Biochemist: The target is a pentapeptide repeat-containing protein from Nostocaceae: MQNLSNQPVKSAHELKRKYEAGERDFRAAELSKADLQETYLEGVDLSGANLDAAKLSKADLSGANLSGVYLRKANLRGANLSGADLFKDKLVGADLSEADLRGADLRGANLNGANLNAAKYDSYTVFPEDFDPISAKMMQLEE

The starting antibody Fv, with each chain numbered sequentially, is: VH: QITLKESGPTLVKPTQTLTLTCTFSGFSASQYVIGISWIRQPPGKALEWLASIKLQGGDFYNPSLKSRLTVTKDTSKNQVVLTMTNMDPVDTATYYCARTDHRIFDYWGQGTLVTVSS VL: DIQMTQSPSSLSTSVGDRVTITCRASQDIEKYLAWYQQKPGKAPKLLIYDANKLQSGVASRFSGSGSGTDFTFTISSLQPEDVATYFCQQADDYPTTFGQGTKLEIK

Co-folded model of the target and the binder:
């Protein structure tokens, strides 16, 4: 029975159990609408995952690889996304209010309709072209 | 002045484990976006990306080599370490470490030639 | 994995000539392509990123263009110090991959 990283994770429970066991590779996970509130997911690879409408408020996703992730209408309020790779993410309608985006890479991300009120950023945060963090009411921090 | 330097053995026998250290300076290890990558180049051949590690984040591996590779960091020493198991003569190459910004390699070390032979 | 194909594999031309090198991706990579110069016995040097953006400190005779799958690197007027191998790299998806290179020589 070949195992290893071959089967995508399909539930929040499975993800949390594997993370506690030391796993960090969760590419292509199927986590639409999953409840991951306040979950520790530091440094995970979720690239290509489907997290549409997932509940991620106050989750710790610092340093995570989220490139190409579907996060449409996801709740990321107060999430720690510092240093996260959000390259080309689908964030349409996502709630990123009060999220920590310091050092995050949002190049190519689709932020249409996203709520970024009071989200934190710094000089290392990289935004999509033509995005204005001041107009989005984000909070610039020194770091 | 940004610098990176690879150090480690230049000759390795087949089946042995290679350990290379990248020592860097001239930029902060606390920058969230910045990483260090390992790239190799067999003599006369194309560059091949091996692995990357964000200095304030996780590590990523070329899937074709993932079972053989481990990259770790010690940001207090400005060092990143590559470990590659089960070396074979086809792994003979110049190994580079490079500063990585959004998957682009903007500063490179001089490289170190690693020869795998009995 | 995204395959990068460069053309030509080698090129010999005269000082002052315009040089053009092409790179084709096996799938749409938008603008996420870089060009590197590698002189004999040296590490690669980043010249261009995001298809057409010149890295700081790089001479203005170097340029890039293209998007999608077809990309072009140009040296407007070849100088003797430009003898090198040139590589493209896609930065769109992991694993990031390189072209085989184009060796540029002076006649």
């Amino acid at each position: 029975m070949q195992n290893l990283s071959n089967q995508p994770v399909k539930s929040a429970h499975e993800l949390k159990r594997k993370y506690e066991a030391g796993e960090r590779d969760f590419r292509a996970a199927e986590l639409s609408k999953a409840d991951l509130q306040e979950t520790y997911l530091e440094g995970v690879d979720l690239s290509g995952a489907n997290l549409d409408a997932a509940k991620l408020s106050k989750a710790d996703l610092s340093g995570a690889n989220l490139s190409g992730v579907y996060l449409r209408k996801a709740n990321l309020r107060g999430a720690n996304l510092s240093g996260a790779d959000l390259f080309k993410d689908k964030l349409v309608g996502a709630d990123l209010s009060e999220a920590d985006l310091r050092g995050a890479d949002l190049r190519g991300a689709n932020l249409n309709g996203a709520n970024l009120n009071a989200a934190k950023y710094d000089s290392y945060t990289v935004f999509p072209e033509d995005f204005d963090p001041i107009s989005a009411k984000m909070m610039q921090l020194e770091e | 002045q940004i610098t990176l330097k690879e150090s480690g053995p230049t000759l390795v026998k087949p089946t042995q484990t290679l350990t290379l250290t990248c020592t860097f300076s001239g930029f902060s290890a606390s920058q969230y976006v910045i990483g260090i990558s390992w790239i190799r180049q067999p003599p006369g051949k194309a560059l091949e990306w091996l692995a990357s590690i964000k200095l304030q984040g996780g590590d990523f591996y070329n899937p074709s080599l993932k079972s053989r590779l481990t990259v770790t960091k010690d940001t207090s020493k400005n060092q990143v370490v590559l470990t590659m198991t089960n070396m074979d003569p086809v792994d003979t190459a110049t190994y580079y470490c490079a500063r990585t910004d959004h998957r682009i390699f903007d500063y490179w070390g001089q490289g170190t030639l690693v020869t795998v032979s009995s | 994995d995204i395959q990068m194909t460069q053309s030509p594999s080698s090129l010999s031309t005269s000082v002052g000539d315009r040089v053009t090198i092409t790179c084709r991706a096996s799938q749409d990579i938008e603008k996420y392509l870089a060009w590197y110069q590698q002189k004999p016995g040296k590490a690669p040097k980043l010249l261009i990123y995001d298809a057409n953006k010149l890295q700081s400190g790089v001479a203005s005779r170097f340029s890039g263009s293209g998007s999608g799958t077809d990309f072009t690197f140009t040296i407007s007027s070849l100088q003797p110090e430009d003898v090198a191998t040139y590589f493209c790299q896609q930065a769109d998806d992991y694993p990031t991959t390189f072209g085989q290179g184009t060796k540029l020589e002076i006649k």

Structural biologist: Every structure and every change in binding discussed here is a prediction rather than a measurement.

Biochemist: With H: and L: marking the antibody's heavy and light chains, and target residues unprefixed, what does H:V33Q/L:D50W do?

Structural biologist: Predicted binding is much weaker, so the starting design remains our reference. There, H:V33 rests against G103 and L:D50 forms a salt bridge with R107. The variant cannot be placed reliably on the target. Tryptophan cannot supply that charge pairing, and glutamine may be too long, but their effects cannot be separated.

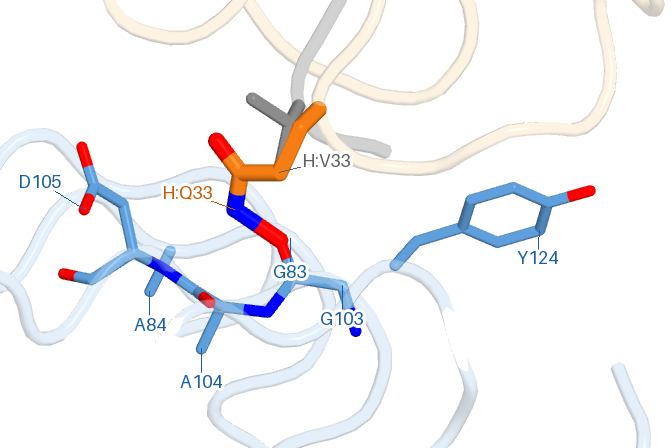
H:V33Q near G83, G103 and Y124, with the old side chain gray, the new one orange and target residues blue. Here and below, any dashes link polar atoms that lie close in one sampled model; only those that persist from model to model count as bonds in the text.

Biochemist: What about H:D101I, in CDR-H3?

Structural biologist: It comes out ahead in the prediction and becomes the reference. The aspartate has no lasting partner on the target, whereas isoleucine grazes Y124, although H:Q31 loses its contact with that ring. A hydrophobic side chain plausibly suits this aromatic neighbor better than an unpaired charge.

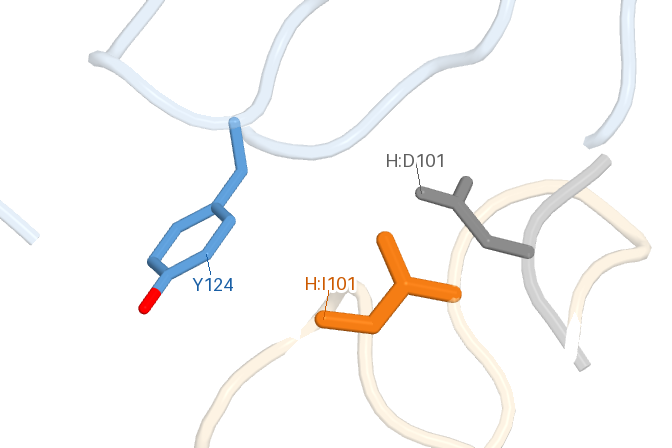
H:D101I beside target Y124.

Biochemist: How does L:Y32A/L:D50L compare with that?

Structural biologist: It is expected to be a much weaker binder. L:Y32 lies against F87, K88 and R107, while alanine only brushes R107. Leucine gives up the L:D50 salt bridge to R107, and the one between L:E30 and K88 also goes. New contacts, from the L:A91 backbone to R107 and from L:D92 to F87, apparently cannot compensate.

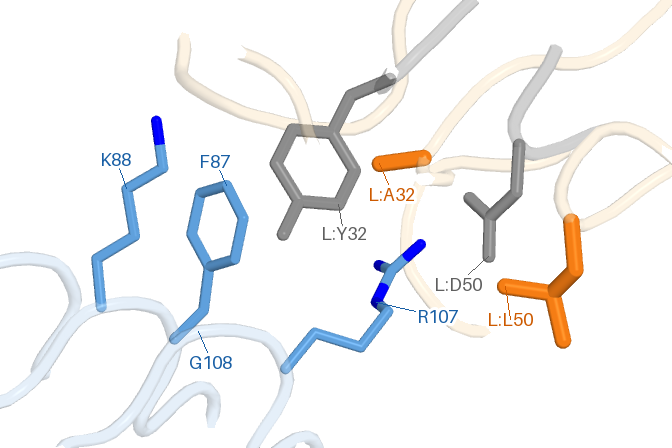
L:Y32A/L:D50L with target F87, K88 and R107.

Biochemist: What happens with H:H102P?

Structural biologist: Predicted binding is weaker. The histidine sits against D105 and V126, hydrogen-bonds to the Y124 backbone, and uses its own backbone to bond with R107. Proline retains D105 and R107 but loses V126 and the Y124 bond. Those losses probably outweigh H:Q31 regaining contact with Y124.

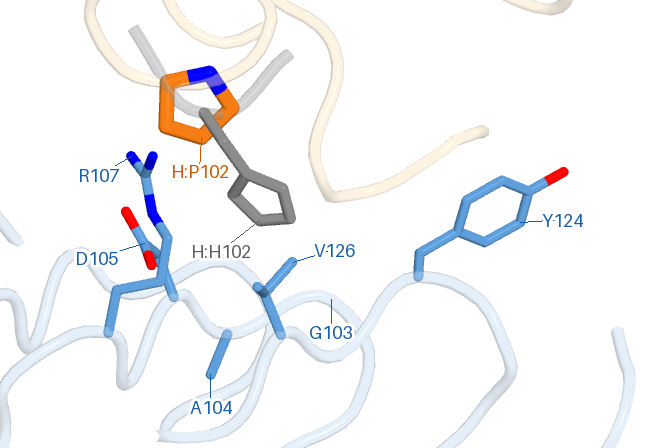
H:H102P among target D105, R107, Y124 and V126.

Biochemist: And lysine there, H:H102K?

Structural biologist: That falls far behind in the prediction. Lysine keeps the backbone bond to R107 and touches V126, and H:Y32 picks up G83, but the D105 contact and Y124 hydrogen bond disappear. Lysine also lies against R107, where its positive charge may be unwelcome.

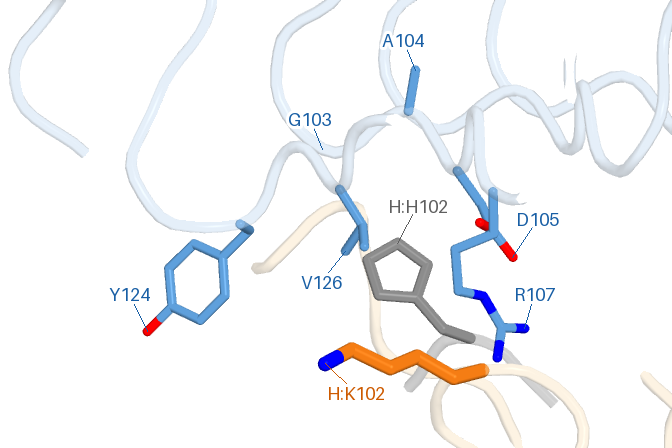
H:H102K with target D105, R107, Y124 and V126.

Biochemist: In CDR-H1, what does H:V33G do?

Structural biologist: Predicted binding is much stronger, and the mutation joins H:D101I in the reference. Valine contacts G103 and Y124, while glycine only skims G83 and G103. The gains appear at its neighbors: H:Q31 hydrogen-bonds to D122, and both H:Q31 and H:I34 settle against Y124. Removing the branched side chain seems to give the loop the room or flexibility to fit better.

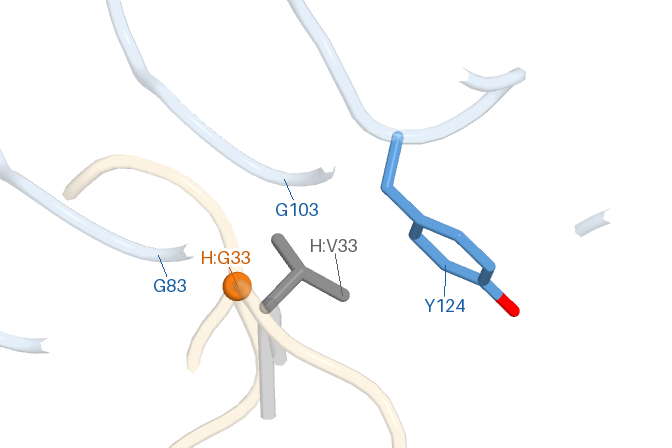
H:V33G near target G83, G103 and Y124.

Biochemist: How does H:Q31H/H:H102S fare?

Structural biologist: It is less likely to bind, by the model. H:H31 still meets Y124 but lacks the D122 hydrogen bond. H:S102 engages only R107, giving up D105, V126 and the Y124 backbone. Elsewhere, the backbone bond between H:G58 and G63 is lost, while L:K53 gains a salt bridge to E129. Either mutation could contribute to the decline.

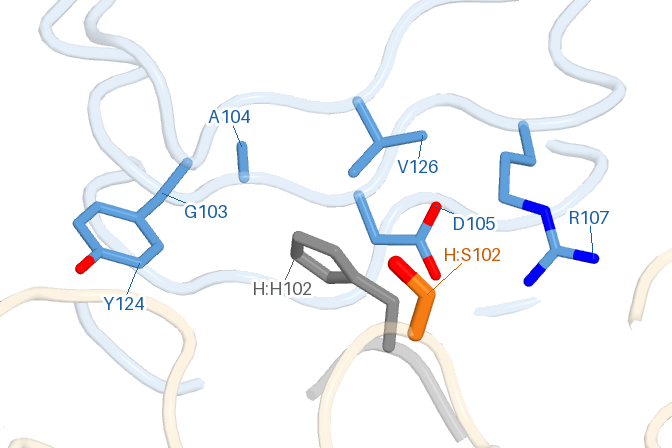
H:H102S among target D105, R107, Y124 and V126.

Biochemist: What about H:Q31L alone?

Structural biologist: Predicted binding is about the same, so the reference keeps glutamine. Leucine preserves the contact with Y124 but cannot hydrogen-bond to D122. That suggests the bond adds little, perhaps because water satisfies those polar groups nearly as well.

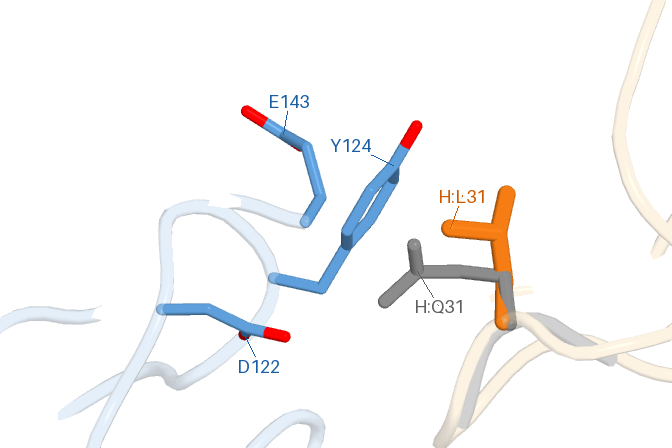
H:Q31L with target D122 and Y124.

Biochemist: On the light chain, what follows from L:Y32G?

Structural biologist: The variant is expected to bind far more weakly. This CDR-L1 tyrosine covers F87 and K88, and glycine holds on to neither. L:D92 gains contact with F87, and H:R103 is no longer near the similarly charged R107, yet neither change makes up the loss. The ring's broad surface appears important in its own right.

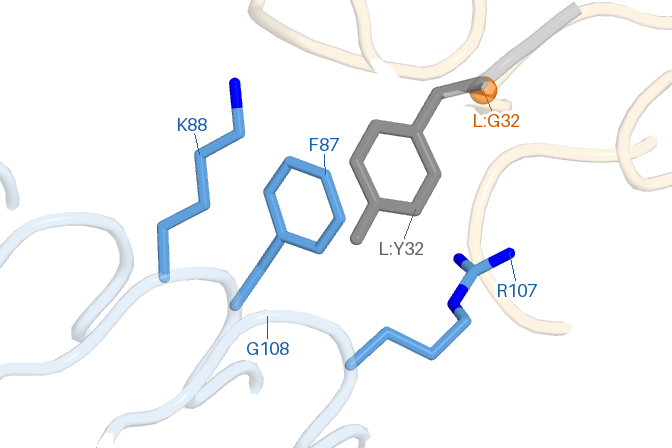
L:Y32G beside target F87, K88 and R107.

Biochemist: And H:K54Y, in CDR-H2?

Structural biologist: It comes out behind in the prediction. Lysine runs along G63 and donates hydrogen bonds to the backbone of A64 and G83. Tyrosine finds no persistent contact, although the salt bridge between L:K53 and E129 appears again. A flexible chain tipped with an amine probably reaches those carbonyls more easily than a rigid ring.

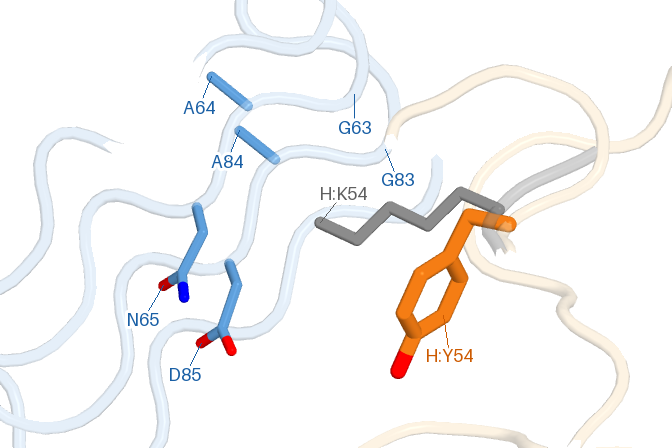
H:K54Y near target G63, A64 and G83.

Biochemist: What does the charge reversal L:E30R do?

Structural biologist: It weakens predicted binding. Glutamate forms a salt bridge with K88. Arginine still touches that lysine but sets one positive charge beside another, so the likely cause is attraction turning into repulsion.

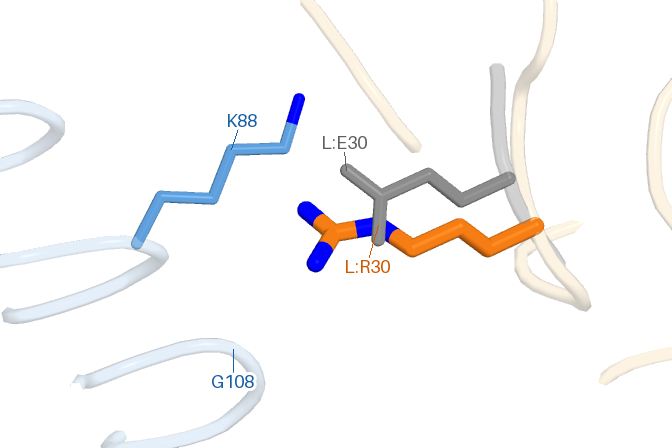
L:E30R with target K88 and G108.

Biochemist: How about H:G33I/H:H102R?

Structural biologist: By the model, it is far less likely to bind. Isoleucine contacts G103 and Y124 as valine does, and the H:Q31 and H:I34 contacts that accompany glycine vanish. Arginine keeps D105 and V126 but loses the Y124 hydrogen bond and lies against R107. Both changes resemble earlier unfavorable ones, so neither takes sole blame.

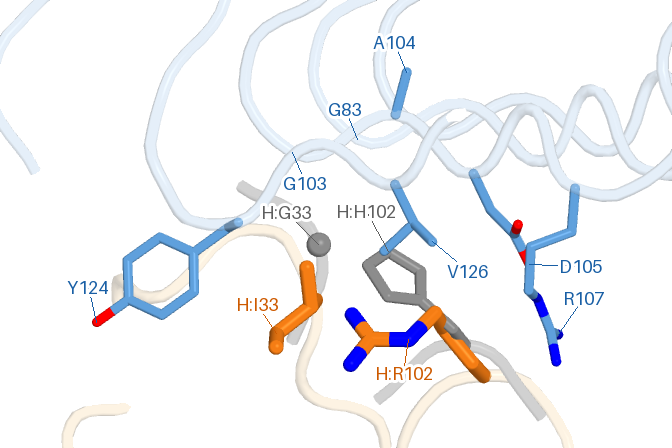
H:G33I/H:H102R among target G103, D105, R107, Y124 and V126.

Biochemist: In CDR-L3, what comes of L:Y94H?

Structural biologist: The prediction is essentially level, and tyrosine stays. It has only a glancing contact with D85, and histidine makes none consistently, so there seems to be little at stake in this swap.

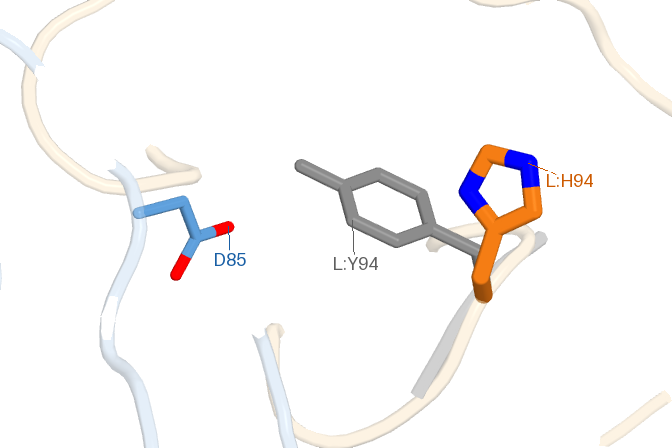
L:Y94H near target D85.

Biochemist: What about H:G33E/H:R103N?

Structural biologist: Predicted binding is far weaker. In the reference, H:G33 lies lightly against G83 and G103, while H:R103 pairs with D85, hydrogen-bonds to S67 and leans on F87. The variant yields no trustworthy arrangement to compare. Glutamate might crowd the glycine site, or the arginine's contacts might be missed; this pair alone cannot say which.

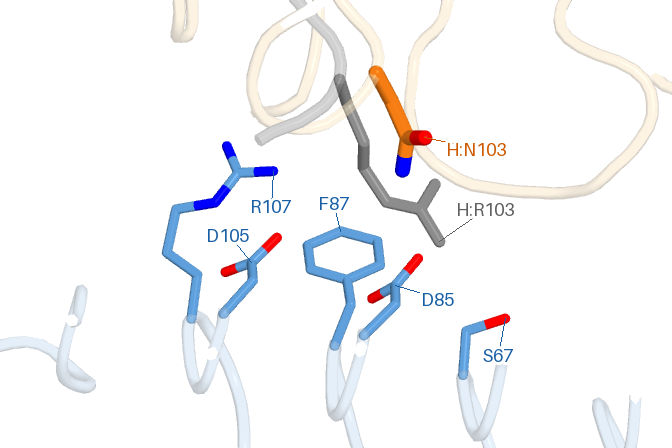
H:R103N with target S67, D85 and F87.

Biochemist: And H:H102V/L:D92I?

Structural biologist: That is expected to be a much weaker binder. Valine contacts D105, R107 and V126 but cannot make histidine's bond to Y124. Isoleucine trades the L:D92 salt bridge with K88 for contact with F87. In addition, H:Q31 loses D122, H:I101 loses Y124 and L:Y32 loses K88. Taken together, nonpolar contact seems a poor substitute for these polar interactions.

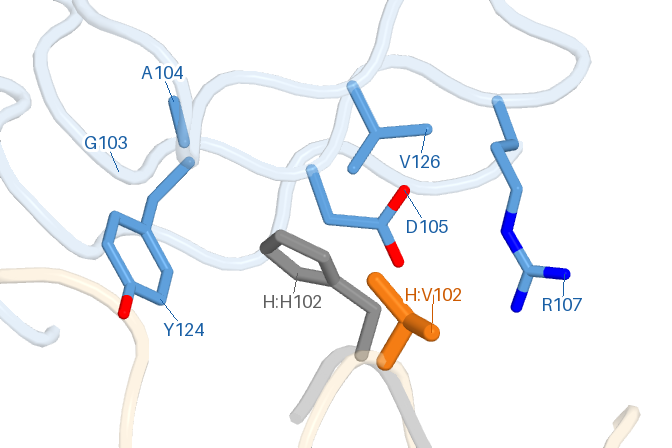
H:H102V among target D105, R107, Y124 and V126.

Biochemist: How does H:Y32P/L:A91I fare?

Structural biologist: Predicted binding is stronger, and both mutations enter the reference. Proline meets S82 and R102 just as tyrosine does, while isoleucine keeps alanine's faint contact with F87 and adds another with R107. These contacts do not really explain the gain. Proline might steady CDR-H1, or isoleucine might fill space, but neither effect is isolated.

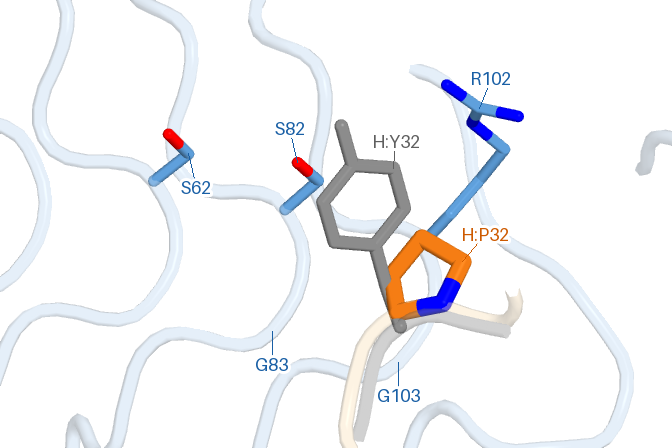
H:Y32P beside target S82 and R102.

Biochemist: What does H:R103N do by itself?

Structural biologist: Predicted binding is about unchanged, so arginine stays. Asparagine only grazes D85, giving up the salt bridge and the F87 contact, but it also removes a positive charge near R107. Meanwhile H:K54 pairs with D85 and L:Y32 reaches R107, which may compensate. This points to H:G33E as the main problem in H:G33E/H:R103N, although the backgrounds differ.

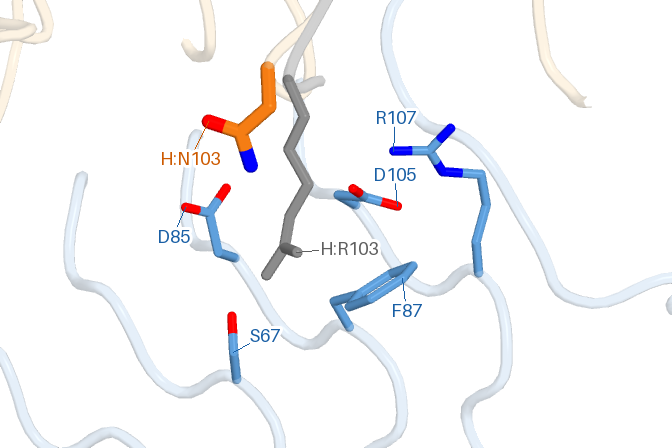
H:R103N near target D85, F87 and R107.

Biochemist: Which design ranks highest overall?

Structural biologist: The one carrying H:Y32P/H:V33G/H:D101I/L:A91I. Its interface is modelled with confidence, and it is expected to be a much stronger binder than the start. Its sequence is: VH: QITLKESGPTLVKPTQTLTLTCTFSGFSASQPGIGISWIRQPPGKALEWLASIKLQGGDFYNPSLKSRLTVTKDTSKNQVVLTMTNMDPVDTATYYCARTIHRIFDYWGQGTLVTVSS VL: DIQMTQSPSSLSTSVGDRVTITCRASQDIEKYLAWYQQKPGKAPKLLIYDANKLQSGVASRFSGSGSGTDFTFTISSLQPEDVATYFCQQIDDYPTTFGQGTKLEIK

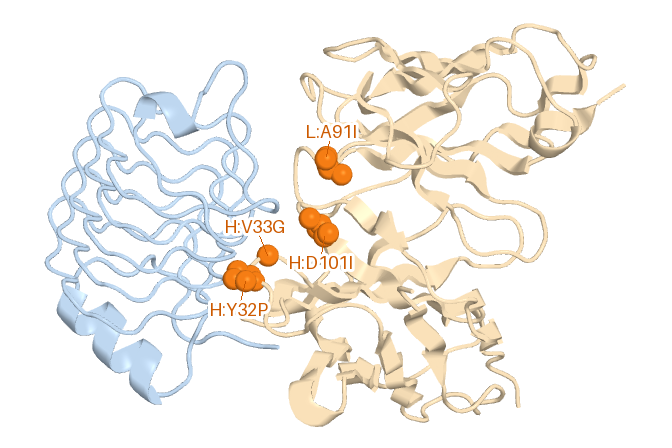
The whole final complex, with the target pale blue, the binder pale orange and side chains that differ from the start as orange spheres.

Biochemist: So what does this target want from a binder?

Structural biologist: On the heavy chain, the predictions favor glycine at H:33, apparently letting its neighbors reach Y124, and hydrophobic isoleucine over aspartate at H:101 beside the same ring. They favor histidine at H:102, which combines contact with D105 and V126 with a Y124 backbone bond that none of the replacements makes, and lysine at H:54 to reach backbone carbonyls. H:P32 and L:I91 are supported only as a pair.

On the light chain, they favor aromatic L:Y32 against F87 and K88, and an acid at L:30 facing K88. The acids L:D50 and L:D92, facing R107 and K88 respectively, also look worth keeping, though that evidence comes from paired mutations.

H:31, H:103 and L:94 each tolerate a substitution, so even a modelled hydrogen bond or salt bridge can be dispensable. The predictions argue against bulk at H:33, replacing H:H102, stripping the ring from L:Y32 and placing a positive charge at L:30 beside K88.